Minibinder mutations against the Holliday junction resolvase RuvC

Target sequence (RuvC, possibly a single domain): MISIGIDVGKSGGIAVIDSITNKSTPITTAKCPDTVKDMSKLIEWAKWDCRKTLCVIEKVHSMPKQGVKSMFTFGKNYGQWLGILTAFEVPYIEVMPKKWMQYYGAMPKDKKERKTHLKHLAQSLYPSIDVTLYTADAILMAHYCRHELNV

Starting binder sequence: NRKKQQKKAMKQLMMYMGSMSDEDYAKVFELLDENEDELNEKMEEFWKSKKEDDDDDDDDDDDDDDAVLAGFFYLLFYLLILRIFVEQKQ

The two are predicted to dock like this:
Amino acid sequence: MISIGIDVGKSGGIAVIDSITNKSTPITTAKCPDTVKDMSKLIEWAKWDCRKTLCVIEKVHSMPKQGVKSMFTFGKNYGQWLGILTAFEVPYIEVMPKKWMQYYGAMPKDKKERKTHLKHLAQSLYPSIDVTLYTADAILMAHYCRHELNV
Amino acid sequence: NRKKQQKKAMKQLMMYMGSMSDEDYAKVFELLDENEDELNEKMEEFWKSKKEDDDDDDDDDDDDDDAVLAGFFYLLFYLLILRIFVEQKQ
Repeated sequence: MISIGIDVGKSGGIAVIDSITNKSTPITTAKCPDTVKDMSKLIEWAKWDCRKTLCVIEKVHSMPKQGVKSMFTFGKNYGQWLGILTAFEVPYIEVMPKKWMQYYGAMPKDKKERKTHLKHLAQSLYPSIDVTLYTADAILMAHYCRHELNV
Repeated sequence: NRKKQQKKAMKQLMMYMGSMSDEDYAKVFELLDENEDELNEKMEEFWKSKKEDDDDDDDDDDDDDDAVLAGFFYLLFYLLILRIFVEQKQ
């Protein structure tokens, strides 16, 4: 099964876990690509060869306190991912951050400490790759999809 | 049933926003720039009215999802009206 994790936003990312192919690096990660074309190529690549695929995408979870420009840019990115997933017929589940984070146990309350904690956790789970703050949440969502939602 | 159809319609609208061409995106962003202060005030008023109706709705994932999607819907609807108005003037 191919498990996909998507962290929405320009500063978000994507992770693809291939649990079928015997690779030295079973996970592919990237910061959100700059273009919808490159976003589409990642999903097309992940779905190719009719392999069973499931995506976890982070559910929109808070009232925006950001300005309308940031709100529009975020919404566009979210819509791009949903449109791509739908067009390639990739089943997806929207998951609140609280839910997928609970899978990994207690979390620091401070936002900066939590982001660092999540990065270290993702890095410990996938020591063969270079985990960044852009990709950590996507990695943890993909891992959650692979191990908790393993359908 | 009505709530479920509303969520589907809002998500379809989000996907339309995602399918926007670079040229159309630039036009919309120009409208955002020209009207940023007014739009920010409108969005703040919208969020305030939602808080007064659904005050203390914490820990309910479905309600949080609905409020955020409604906010995006309101912004897109207002931008659509502005876009039509500007194009008629040209």

The site was a largely helical stretch of RuvC from V68 to T86, with the neighbouring K59–P64 loop. The starting binder met it with three helices, placing nonpolar side chains around target V68, M71 and F72 and acidic ones beside target K69. All structures and outcomes here are computed predictions, untested by experiment.

Mutations are always in the binder. Each candidate was made from, and compared with, the reference: the best design up to that point.

Candidate 1. Incorporating E36->L and L76->I reduced predicted affinity. E36, in helix 2, had formed a salt bridge with target K69, which leucine cannot do, while L76, in helix 3, had only grazed target F72. The complex could not be modelled with confidence, so the cause was uncertain.

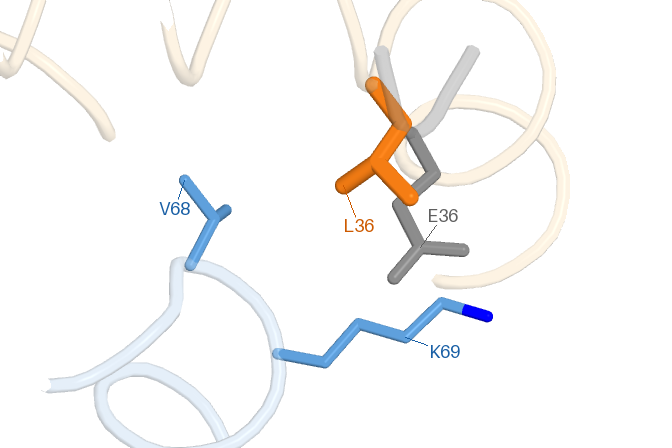
E36->L beside target V68 and K69, with the old side chain gray, the new one orange and target residues blue. In every panel, a dashed line is a polar contact in that particular model; the discussion ignores those that don't recur across predictions.

Candidate 2. With D65->S and L75->F in helix 3, the predicted interface was about as good as the reference's. A marginal contact from D65 to target K59 and V60 disappeared, as did the packing of L75 against target V68 and M71. Binder D66 gained a salt bridge to target K59, perhaps compensating.

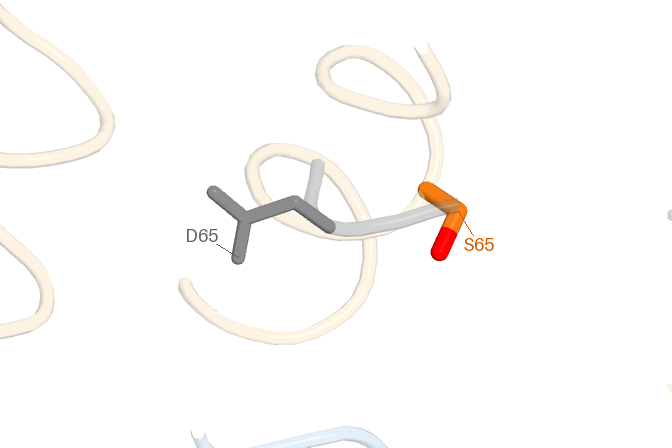
D65->S, with the old binder overlaid on the new pose and no target residue near enough to draw.

Candidate 3. The binder was changed by D33->Y, L69->T and F72->R, and predicted binding was impaired. D33 had paired with target K69, binder F72 had rested on target M71, and L69 had no stable contact. No reliable pose emerged; removing a salt bridge and putting a charge against methionine were both plausible causes.

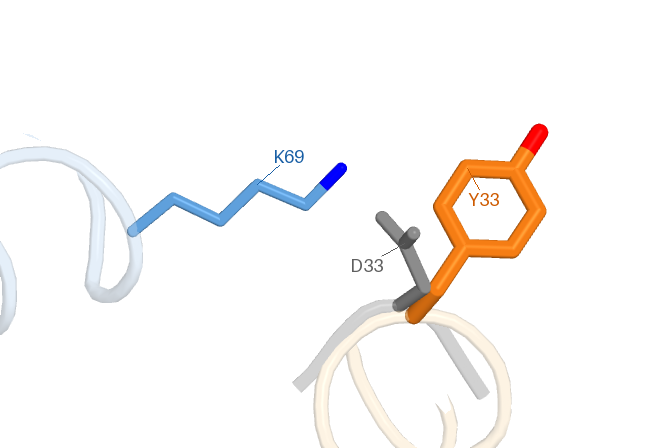
D33->Y near target K69, overlaid on the earlier pose.

Candidate 4. For L39->I, K51->R and F72->N, predicted affinity went down. L39 had packed against target V68, whereas K51 had no lasting contact. Small, polar asparagine would cover target M71 less well than phenylalanine, although the binder's placement was too uncertain to confirm this.

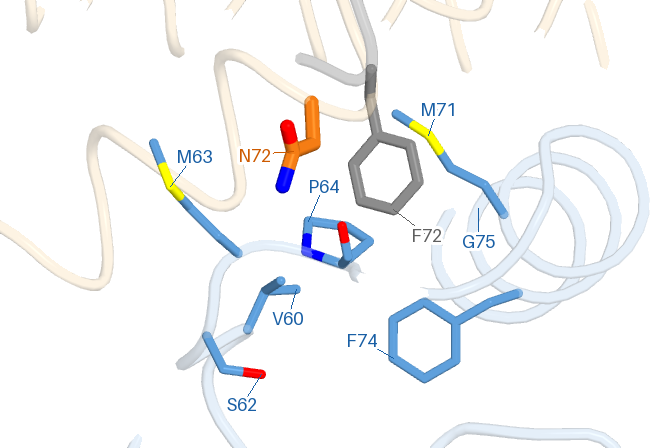
F72->N overlaid on the earlier pose, among target V60, S62, M63, P64, M71, F74 and G75.

Candidate 5. Incorporating D64->T left predicted affinity about the same. Neither side chain held a contact with the target from this helix 3 position, which probably explained the tolerance.

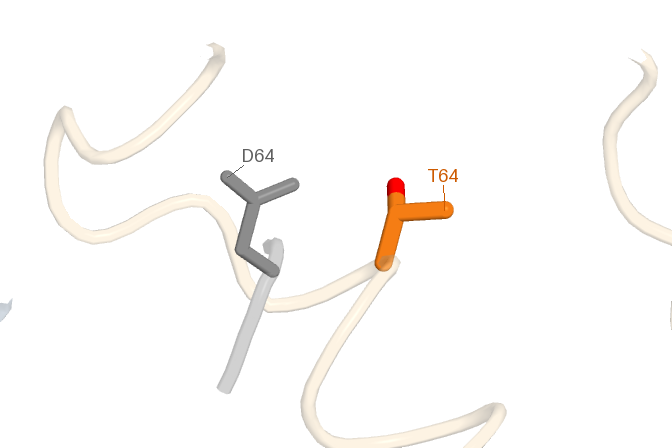
D64->T, with the old binder overlaid on the new pose and no target residue within drawing range.

Candidate 6. With M15->D, N40->H and F72->Y, the predicted interface was worse than the reference's. M15, in helix 1, had lain against target L82, a poor neighbour for a charge. N40 had hydrogen-bonded to the backbone of target V68, and binder F72 had covered target M71. Without a dependable pose, the three effects could not be separated.

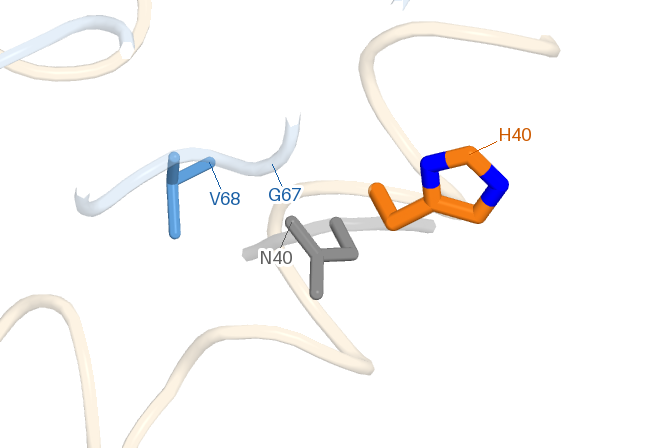
N40->H near target G67 and V68, overlaid on the earlier pose.

Candidate 7. The binder received M14->F and G71->F, and predicted binding was greatly enhanced. In helix 1, F14 kept methionine's contacts with target G75 and Y78 and also reached V60. In helix 3, F71 packed on target M71, where glycine had offered no side chain. Binder D64 now touched target H61 and hydrogen-bonded to S62, while the K11 salt bridge to target E94 and the M15 contact with target L82 were lost. The rings probably filled nonpolar space, though neither was tested alone. This became the reference.

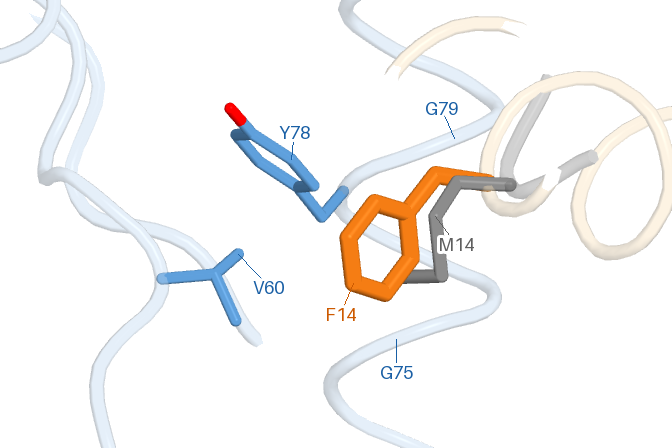
M14->F with target V60, G75, Y78 and G79.

Candidate 8. For M17->W in helix 1, predicted affinity fell. Tryptophan touched the same target residues as methionine: F72, G75 and K76. However, binder D64 lost its hold on target H61 and S62, while K11 and M15 regained their earlier contacts. The bulkier ring may have shifted the binder away from the loop.

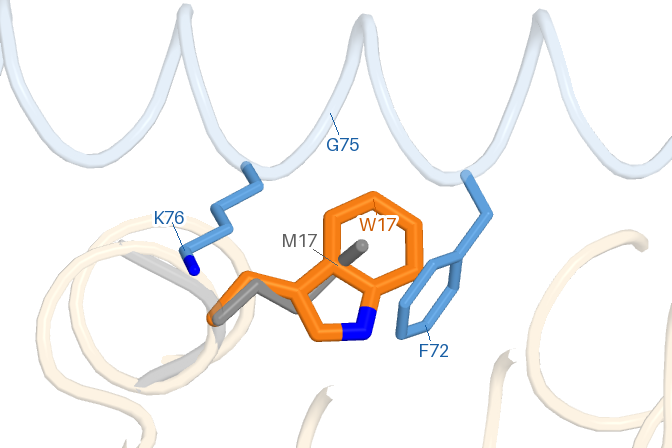
M17->W with target F72, G75 and K76.

Candidate 9. Incorporating F72->Y boosted predicted affinity. The ring still packed on target M71 and G75, and tyrosine added a hydrogen bond to the M71 backbone, the likely source of the gain. Binder N40 gained packing on target V68, and Y25 lost its hydrogen bond to target T73. A mutation that had fared poorly in candidate 6's combination thus helped alone on this newer background, and it was carried forward.

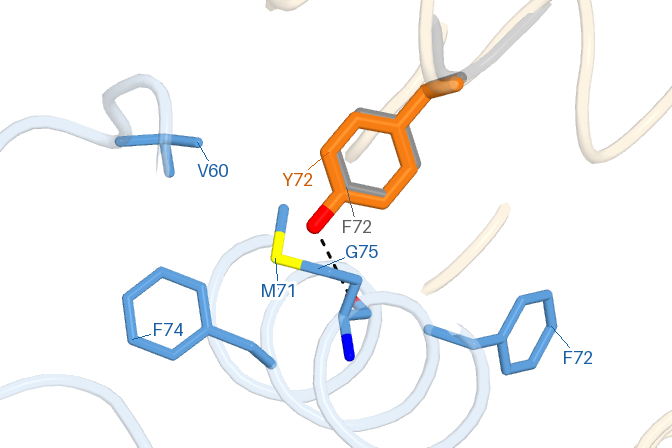
F72->Y with target V60, M71, F72, F74 and G75.

Candidate 10. With K11->A, F14->M and F29->Y, the predicted interface was far worse than the reference's. Position 14 lost target V60, position 29 lost target T73 but kept K69, and position 11 remained at the fringe. Binder M15 regained target L82. These modest changes did not readily explain so large a drop.

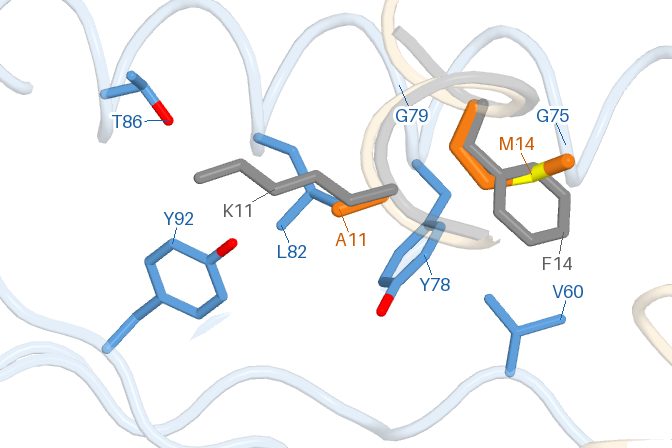
F14->M and K11->A with target V60, G75, Y78, G79, L82, T86 and Y92.

Candidate 11. The binder was changed by K11->W, M20->D and V28->F, and predicted binding was severely impaired. K11 had only brushed the target, but M20 and V28 had both packed on target F72. A charge and a larger ring may have disrupted that nonpolar enclosure; no trustworthy pose was available to check.

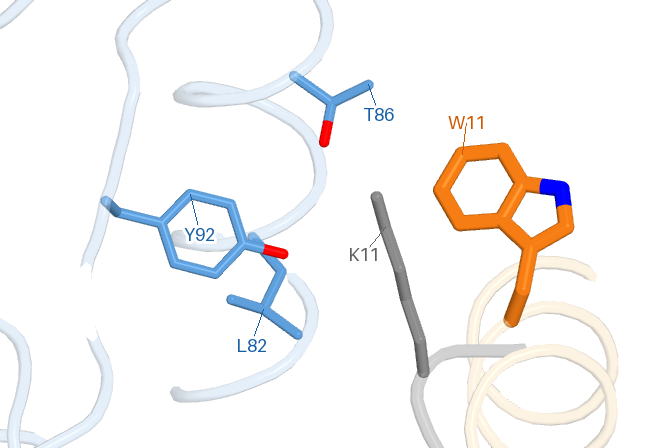
K11->W near target L82, T86 and Y92, overlaid on the earlier pose.

Candidate 12. For F14->M, W47->F and V68->L, predicted affinity stayed roughly flat. M14 again fell short of target V60. F47 kept target S62 and exchanged P64 for M71, while L68 added target S62 to its contacts with V60 and H61. Either these changes compensated, or F14 was not essential by itself.

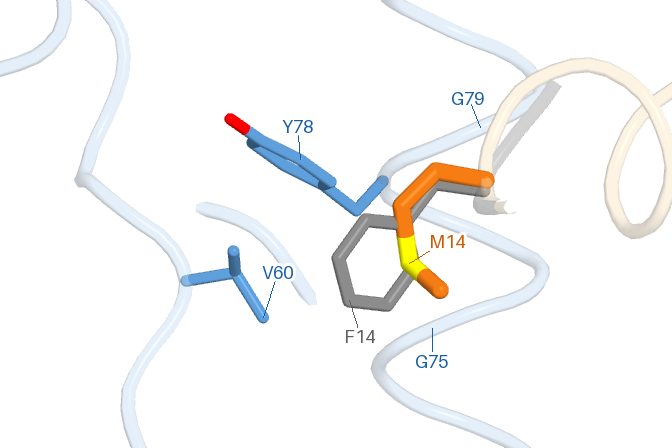
F14->M with target V60, G75, Y78 and G79.

Candidate 13. Incorporating F14->L, Y25->N and D64->F reduced predicted affinity. L14 missed target V60, and N25 hydrogen-bonded to target K76 but left target F72. F64 lost all of aspartate's contacts with target H61 and S62, including hydrogen bonds its ring could not supply. Any of these losses could have contributed.

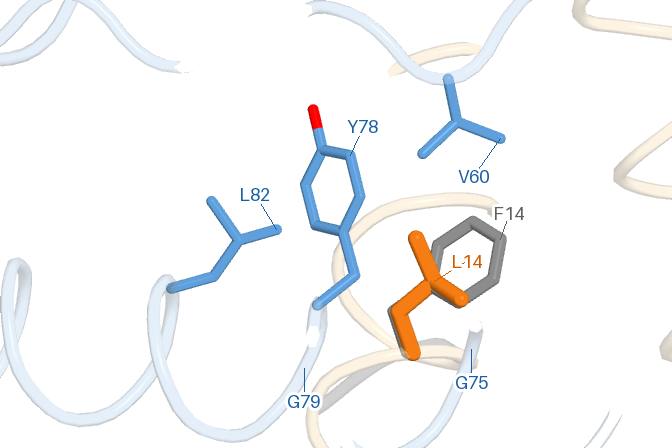
F14->L with target V60, G75, Y78, G79 and L82.

Candidate 14. With D65->I, the predicted interface was poorer than the reference's. D65 had by now formed a salt bridge with target K59, against which isoleucine could only pack. New contacts elsewhere did not make up the difference, suggesting that the charge pair mattered. In candidate 2, D65 had barely been engaged and D66 had supplied such a pair.

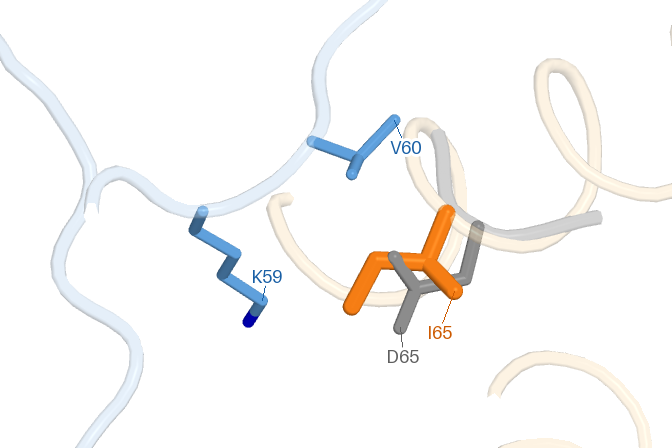
D65->I with target K59 and V60.

Candidate 15. The binder received M15->L, G18->A and Y25->L, and predicted binding was enhanced. In helix 1, L15 settled on target L82 and A18 on target G79 and Q80, firming up marginal contacts. L25 retained target F72 and K76. Binder F29 and L76 also gained target F72, while E36 lost its salt bridge to target K69. Closer nonpolar packing was a plausible reason, and all three mutations entered the reference together.

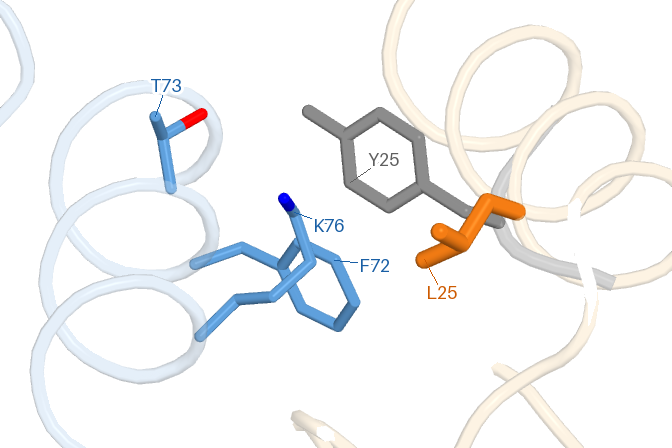
Y25->L with target F72, T73 and K76.

Candidate 16. For L39->V, M43->S and F71->N, predicted affinity dropped sharply. L39 and M43 had covered target V68, and F71 had covered target M71. Every replacement was smaller and two were polar, which probably stripped this nonpolar patch of its partners, though the resulting pose was unreliable.

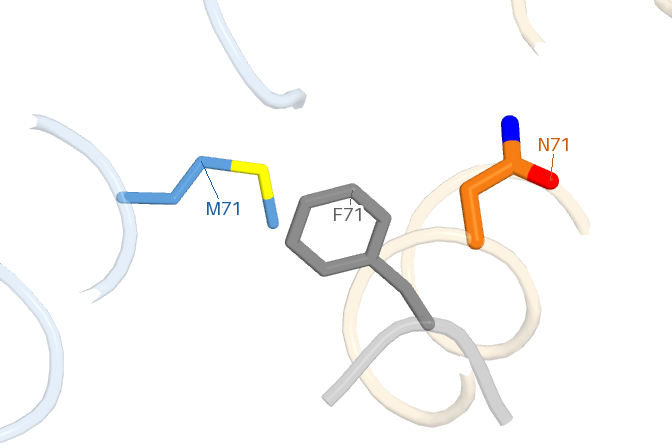
F71->N with target M71.

Candidate 17. Incorporating A18->V and L79->W greatly reduced predicted affinity. A18 had sat against target G79 and Q80, and L79 against target F72. Both replacements added bulk at existing contacts, so crowding was possible, but no confident complex was obtained to show it.

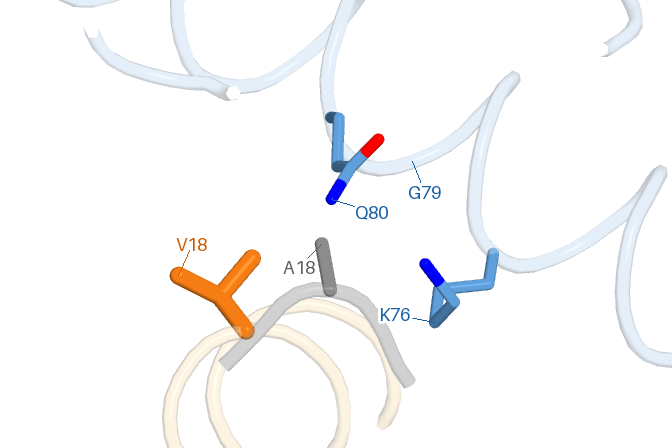
A18->V near target K76, G79 and Q80, overlaid on the earlier pose.

The best design overall was candidate 15, carrying M14->F, M15->L, G18->A, Y25->L, G71->F and F72->Y. Its interface was modelled with confidence, and its predicted binding was far better than the starting binder's.

Final binder sequence: NRKKQQKKAMKQLFLYMASMSDEDLAKVFELLDENEDELNEKMEEFWKSKKEDDDDDDDDDDDDDDAVLAFYFYLLFYLLILRIFVEQKQ

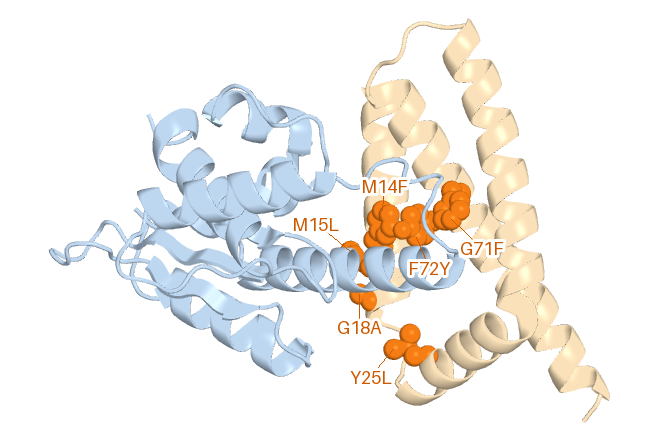
The final complex, with the target pale blue, the binder pale orange and side chains that differ from the start as orange spheres.

The predictions favored close nonpolar cover of the target helix. Target F72 was enclosed by binder M17, M20, L25, V28, F29, L32, L75, L76 and L79, and target V68 by L32, L39, M43 and L75. Target M71 suited aromatic rings at binder 71 and 72, with tyrosine at 72 also bonding to its backbone. Further along, the favored design placed F14 over target G75 and Y78, leucine at 15 against target L82, and alanine at 18 against target G79.

At the edges, the predictions favored polar partners: binder D65 for target K59, with D64 at target S62, D33 at target K69 and N40 at the target V68 backbone also retained. They disfavored tryptophan at 17 and isoleucine at 65, each tested alone. On evidence from combined mutations only, they also argued against charged or small polar residues in the nonpolar patch, and against extra bulk at binder 18, 28 and 79.